# Designing a minibinder against a But2 domain protein

The target is the ubiquitin 3 binding protein But2 C-terminal domain-containing protein from Sordariales.

Target sequence: MNALLPLLLAAATAPFTLAAPAPAPAQLDARTSPSEILPTTIINHDMSFSSPNVCLHPSASEVSIYKTSSGGGRSVMYSFTYPSIPAGAQCWLELTTTGSTNIVPSTGAQVDVFTQWAAGKCDGVATGNNRNVYLGRLNVPKAGTASWKMTGSSYLTGKIPCPKAGTVENLEVVVAGDSGEASFSQGAGAGLRIMYSS

Starting binder: DDEKLEILMVYISNLAYLVRNLVQYIMYFVRKRRRARGESDDDEVDEEELMELVMEVIASNPEIQKQLKNILRYGMRILKMMKKL

Folding the sequences together gives this model.
Amino acid sequence: MNALLPLLLAAATAPFTLAAPAPAPAQLDARTSPSEILPTTIINHDMSFSSPNVCLHPSASEVSIYKTSSGGGRSVMYSFTYPSIPAGAQCWLELTTTGSTNIVPSTGAQVDVFTQWAAGKCDGVATGNNRNVYLGRLNVPKAGTASWKMTGSSYLTGKIPCPKAGTVENLEVVVAGDSGEASFSQGAGAGLRIMYSS
Amino acid sequence: DDEKLEILMVYISNLAYLVRNLVQYIMYFVRKRRRARGESDDDEVDEEELMELVMEVIASNPEIQKQLKNILRYGMRILKMMKKL
Repeated sequence: MNALLPLLLAAATAPFTLAAPAPAPAQLDARTSPSEILPTTIINHDMSFSSPNVCLHPSASEVSIYKTSSGGGRSVMYSFTYPSIPAGAQCWLELTTTGSTNIVPSTGAQVDVFTQWAAGKCDGVATGNNRNVYLGRLNVPKAGTASWKMTGSSYLTGKIPCPKAGTVENLEVVVAGDSGEASFSQGAGAGLRIMYSS
Repeated sequence: DDEKLEILMVYISNLAYLVRNLVQYIMYFVRKRRRARGESDDDEVDEEELMELVMEVIASNPEIQKQLKNILRYGMRILKMMKKL
């Protein structure tokens, strides 16, 4: 009997500050470009538990995920730590691919995104199998920003108030359906990131 | 609606995945305990002895217990979604 009543996801949000004097044009320009939160940990996970987890470099790596019709394959587990973000900012997920992405089928891959109840670890089979809330399914293009085919939750699939600094976000990305493959660069401007803007 | 049904099918598929992987995870620790006792993976194992070993692994491993709880939550979520269709 877990007390699943910790409903603190969206506690005291929506701070409304009365306006300071009219903002200068430069302040408006500063809000036209979203910023990105890069993952602190990226782990390729063997979904058949035949090989240990493989840690990838968070700042520059290639993520490679696939699924076979037998249910085996490789997923990717991400951890993010929210930095200090200006009050009133909103956060959302983006997956962006470059033209050097390996996608099967070549017309585009679909991937499912889940939250995880615990972070993945690089110490082998002690981690994994942590999927929790289904966020949604992304259409992953050869190049460009993936679009949501469908969403199971509004959490980070739309713009939401950003969680507090120091909060850890654990996610897993897996090929949707029975089989497929997606390989993409991960780093600044590429791969899975949490975006924010005012 | 069709989108709600598709989301439900994702949850059902992933419940099956979570269960299968938990079984594989348990069996990894069962084999590890058998090797520590000097047994090989290919040695014949009595069903009753195997079940006792499985229960020992479950009882001693908090991570397995947490995954069982998550699977139960997942199942309850599915039942709730089915009621709304």

All structures and effects on binding are computed predictions, not measurements.

## Trial 1

Problem: Imagine the starting binder with asparagine 21 changed to leucine. How would its affinity compare?

Solution: Predicted affinity is far lower, and the start remains the running best. Asn21, on the binder's first helix, rests against target Phe49 and Asn129. Leucine may suit this partly polar spot poorly, but the mutant has no reliable modelled placement to show why.

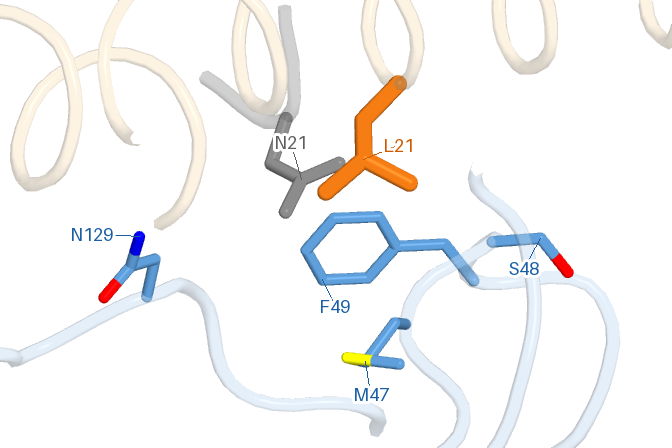
Asparagine 21 to leucine near target Phe49 and Asn129, with the old side chain gray, the new orange and target residues blue. In every panel, a dashed line is a polar contact in that particular model; some don't hold up in repeat predictions, and the text doesn't count them.

## Trial 2

Problem: Does changing isoleucine 7 to asparagine and lysine 69 to leucine outperform the running best?

Solution: No, they are predicted to perform alike, so neither mutation is kept. Binder Ile7 touches target Tyr134, Met150 and Gly152. Asparagine retains only Tyr134 but hydrogen-bonds to the target's Thr151 backbone, perhaps an even trade. Neither residue at 69, on the third helix, consistently reaches the target.

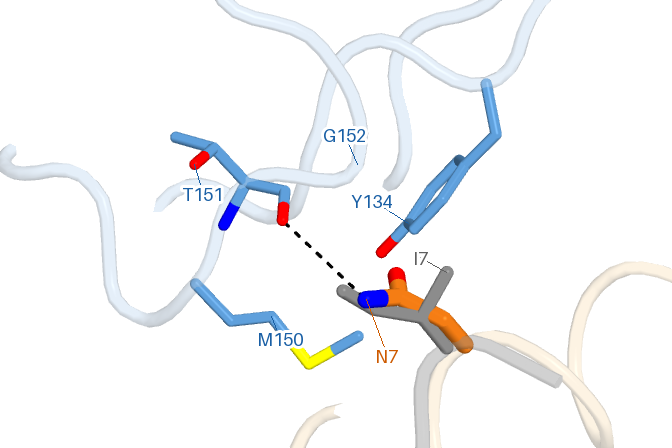
Isoleucine 7 to asparagine, with target Tyr134, Met150, Thr151 and Gly152.

## Trial 3

Problem: What verdict would you give asparagine 21 to methionine with arginine 77 to asparagine?

Solution: Unfavourable; predicted binding falls, and the pair is dropped. Methionine adds target Met47 to position 21's contacts. However, the shorter residue 77 loses its hydrogen bond to target Asn132, and binder Tyr11 loses one to the target's Tyr134 backbone. Either mutation could be responsible.

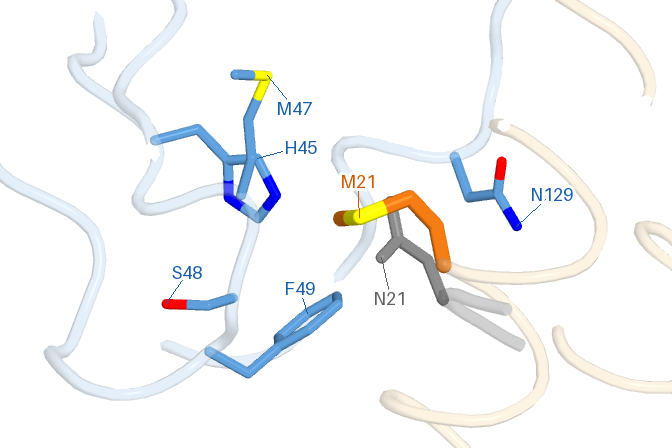
Asparagine 21 to methionine, with target Met47, Phe49 and Asn129.

## Trial 4

Problem: Suppose the only mutation is tyrosine 25 to isoleucine. How would affinity compare?

Solution: Predicted affinity is higher, and this becomes the running best. Binder Tyr25 leans on target Phe49, while isoleucine touches both Phe49 and Ala126. A compact, branched hydrophobic side chain seems to fit better between these nonpolar loop residues.

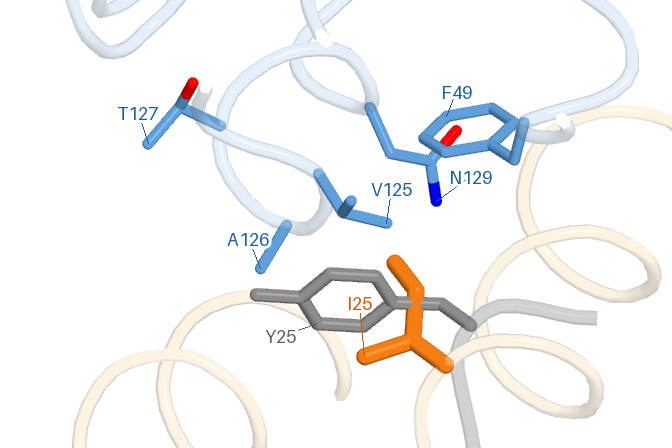
Tyrosine 25 to isoleucine, with target Phe49 and Ala126.

## Trial 5

Problem: Does tyrosine 17 to lysine with asparagine 21 to glutamine beat the running best?

Solution: No, it is predicted to do far worse and is discarded. Binder Tyr17 lies against target Met47 and Arg131, whereas lysine only grazes the surface. Gln21 reaches target Gly128 but lacks the hydrogen bond Asn21 makes to target Asn129 in the running best. Both losses plausibly matter.

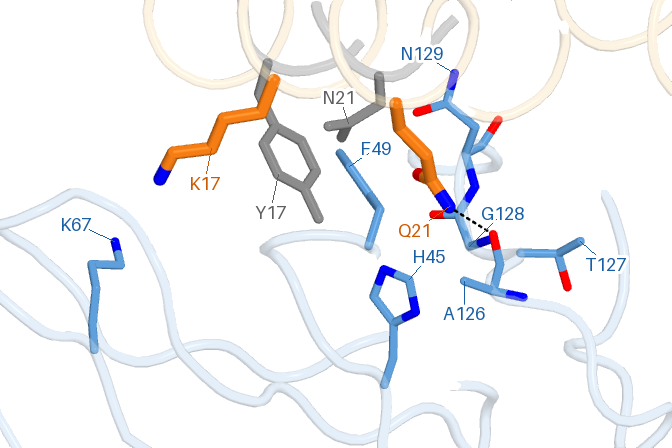
Tyrosine 17 to lysine and asparagine 21 to glutamine, with target Phe49, Gly128 and Asn129.

## Trial 6

Problem: How would you judge asparagine 21 to tyrosine?

Solution: Unfavourable; modelled binding goes down, so Asn21 stays. The ring adds contact with target Thr127 but gives up the hydrogen bond to target Asn129. Binder Tyr17 and Gln24 now meet target Phe49 while Ile25 loses it, suggesting that the bulk disturbs the neighbouring fit.

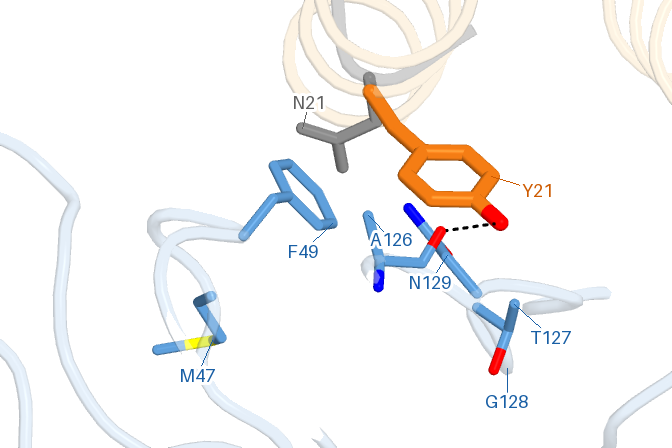
Asparagine 21 to tyrosine, with target Phe49, Thr127 and Asn129.

## Trial 7

Problem: Imagine asparagine 21 to glycine together with tyrosine 28 to histidine. Where would affinity land?

Solution: Higher, by prediction, and both mutations enter the running best. Glycine gives up the hydrogen bond to target Asn129 and most contact, but binder Tyr17 gains target Phe49. His28 settles against target Val125 and Ala126, where Tyr28 has no lasting contact in the previous best. Freeing space may let the helix sit better, though neither mutation is tested alone.

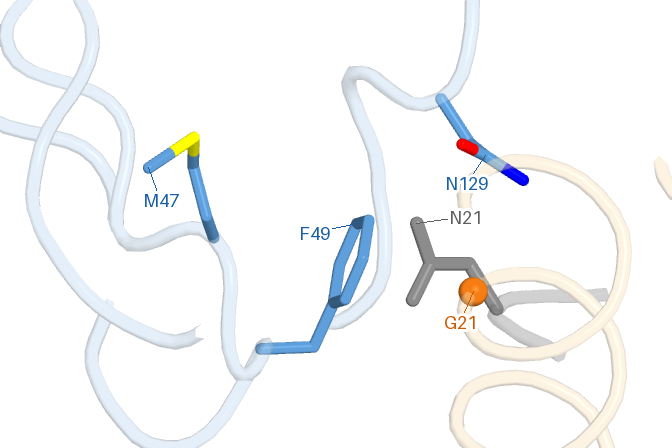
Asparagine 21 to glycine, with target Met47, Phe49 and Asn129.

## Trial 8

Problem: Does glutamate 6 to leucine with glutamine 67 to valine outperform the running best?

Solution: No, it is predicted to underperform and is set aside. Leu6 still touches target Met150 but cannot form glutamate's salt bridges to target Arg137 and Lys149. On the third helix, Val67 contacts target Trp117 instead of hydrogen-bonding to target Asn129. The lost charge pairing is a plausible cause, though valine may contribute.

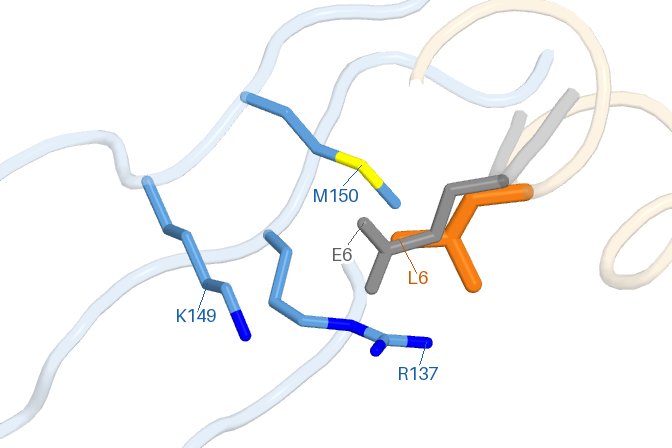
Glutamate 6 to leucine, with target Arg137, Lys149 and Met150.

## Trial 9

Problem: What is your verdict on isoleucine 7 to leucine with phenylalanine 29 to tryptophan?

Solution: Neutral; predicted binding is flat, and the running best stands. Leu7 keeps target Tyr134 and Gly152 but loses Met150. Either aromatic residue at 29 only brushes target Ala126. Binder Tyr11 also loses its hydrogen bond to the target's Tyr134 backbone, with no evident net cost.

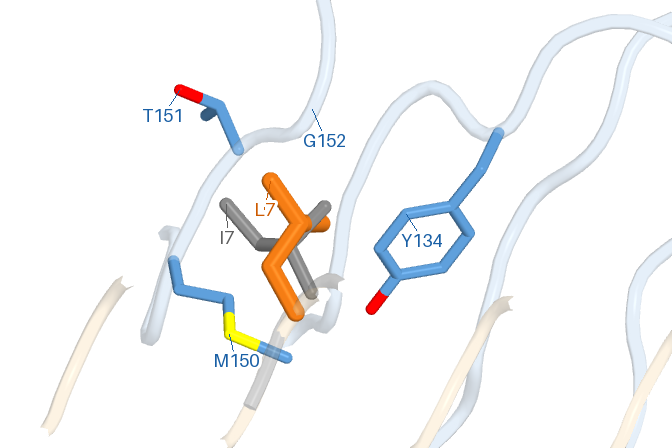
Isoleucine 7 to leucine, with target Tyr134, Met150 and Gly152.

## Trial 10

Problem: Picture glutamine 24 to tryptophan with isoleucine 25 to valine. How would affinity compare?

Solution: Predicted affinity is lower, so neither is adopted. Where Gln24 skims the target, tryptophan contacts its Phe49 and Val125 and hydrogen-bonds to the Phe49 backbone. Yet Val25 loses isoleucine's hold on target Phe49 and Ala126, and binder His28 also loses Ala126. Valine may be too short, or tryptophan may crowd its neighbours away.

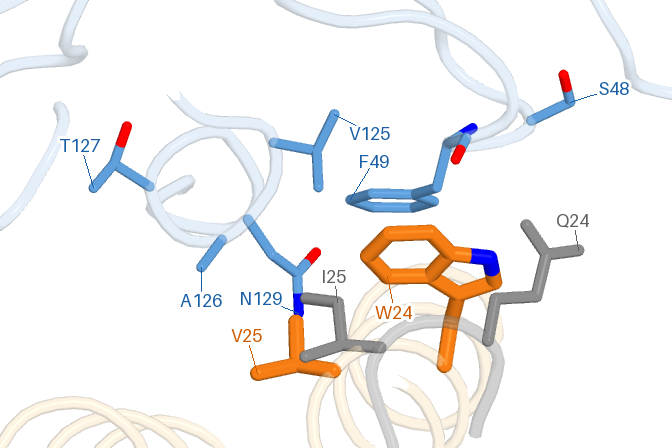
Glutamine 24 to tryptophan and isoleucine 25 to valine, with target Phe49, Val125 and Ala126.

## Trial 11

Problem: Does glutamine 67 to methionine with tyrosine 74 to asparagine improve on the running best?

Solution: Yes, it is predicted to bind better and becomes the running best. Met67 forgoes glutamine's hydrogen bond to target Asn129 but lies against both that residue and target Trp117. Asn74 largely gives up tyrosine's contact with target Asn132. Flexible methionine suits an aromatic neighbour, although removing the bulky tyrosine could also help.

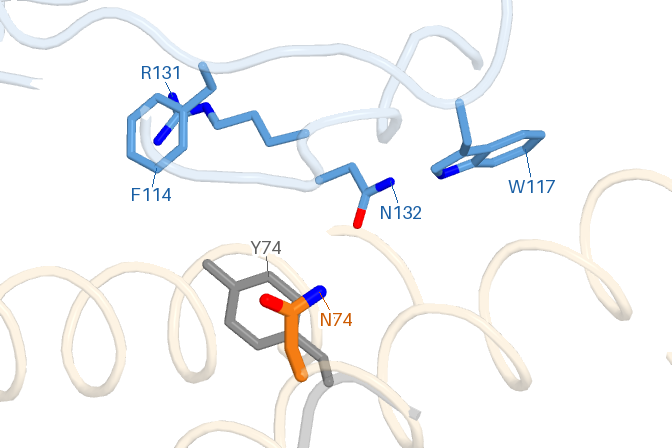
Tyrosine 74 to asparagine, with target Arg131 and Asn132.

## Trial 12

Problem: What verdict does methionine 67 to histidine deserve?

Solution: Strongly unfavourable; predicted binding drops sharply, so Met67 stays. Histidine keeps target Trp117 and Asn129 and adds a hydrogen bond to the latter's backbone. On the first helix, however, binder Ile25 loses target Phe49 and Ala126, and His28 trades Ala126 for Val125. The rigid ring may alter how the whole binder sits.

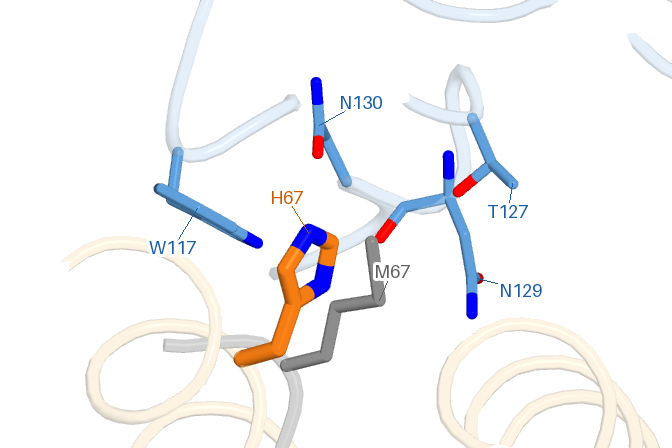
Methionine 67 to histidine, with target Trp117 and Asn129.

## Trial 13

Problem: Imagine changing only isoleucine 7 to alanine. How would affinity compare?

Solution: Predicted affinity is roughly unchanged, and Ile7 is retained. Alanine still touches target Tyr134 but no longer reaches Met150 or Gly152. Together with the asparagine and leucine results, this suggests that those two contacts add little.

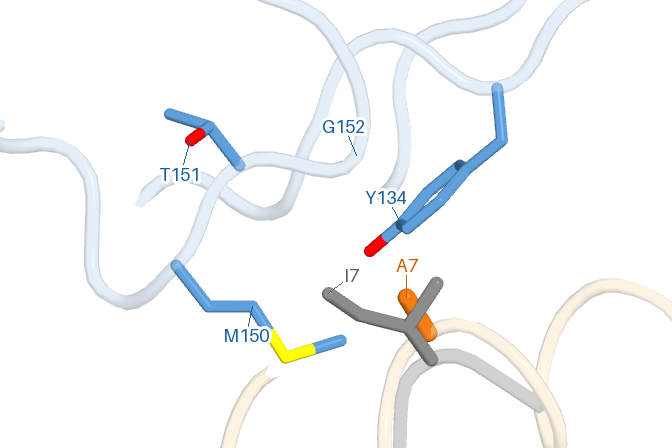
Isoleucine 7 to alanine, with target Tyr134, Met150 and Gly152.

## Trial 14

Problem: Does leucine 18 to tryptophan with arginine 20 to methionine outperform the running best?

Solution: No, it is predicted to fare far worse and is rejected. Binder Leu18 nestles against target Asn129 and hydrogen-bonds to it through its own backbone. Tryptophan adds contact with target Arg131 but loses that bond, and the binder moves on the target. Met20 loses only arginine's faint contact with target Gly71, so crowding at 18 seems the likelier cause.

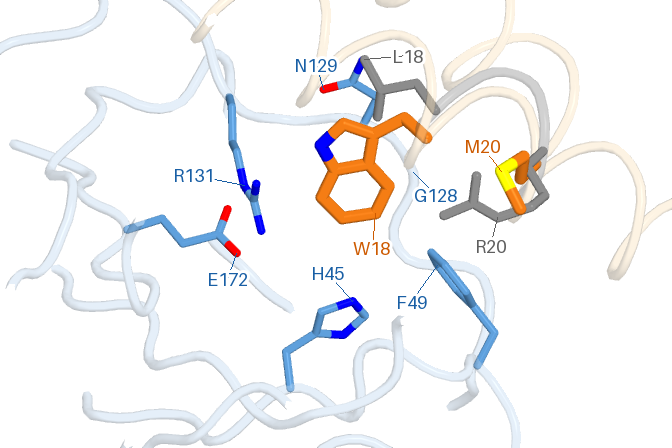
Leucine 18 to tryptophan and arginine 20 to methionine near target Asn129 and Arg131, with the old binder overlaid on the new pose.

## Trial 15

Problem: How would you rate tyrosine 17 to arginine with arginine 77 to glutamine?

Solution: Strongly unfavourable; predicted binding falls steeply, and the running best holds. Arg17 keeps tyrosine's hydrogen bond to target His45 but loses target Met47 and brings positive charge close to target Arg131. Gln77 loses the hydrogen bond to target Asn132. Repulsion probably contributes, but the two effects cannot be separated.

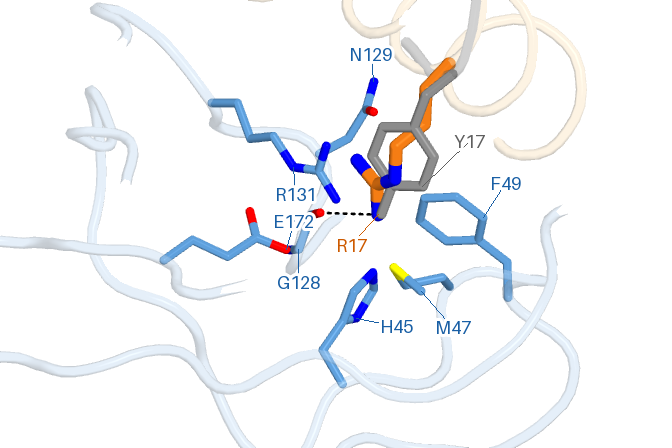
Tyrosine 17 to arginine, with target His45, Met47, Phe49 and Arg131.

## What this target wants

The best design comes from trial 11 and is predicted to bind far better than the start. It carries Gly21, Ile25, His28, Met67 and Asn74.

Final binder: DDEKLEILMVYISNLAYLVRGLVQIIMHFVRKRRRARGESDDDEVDEEELMELVMEVIASNPEIQKMLKNILRNGMRILKMMKKL

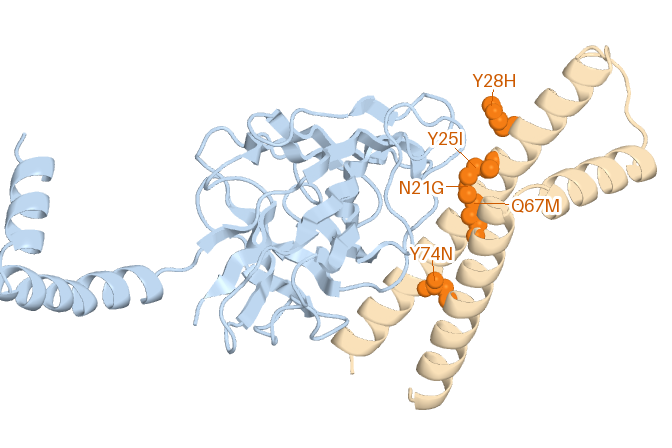
The final complex, with the target pale blue, the binder pale orange and side chains that differ from the start as orange spheres.

On the binder's first helix, the predictions favor acidic Glu6 opposite target Arg137, aromatic Tyr17 against target Met47, Phe49 and Arg131, and Leu18 beside target Asn129. They also favor hydrophobic Ile25 between target Phe49 and Ala126, and tiny Gly21 paired with His28. Binder Val10, Tyr11 and Asn14, never varied, cover target Phe114, Tyr134 and Arg131. Position 7 tolerates several side chains.

On the third helix, they favor flexible Met67 against target Trp117, accompanied by the smaller Asn74, and long, polar Arg77 reaching target Asn132. Binder Glu63 forms a salt bridge with target Lys121.

The predictions argue against anything larger than asparagine at 21 and against histidine at 67. From paired mutations, they also caution against positive charge at 17, extra bulk at 18 and tryptophan at 24 with valine at 25. A new contact is no sure gain when neighbours lose theirs.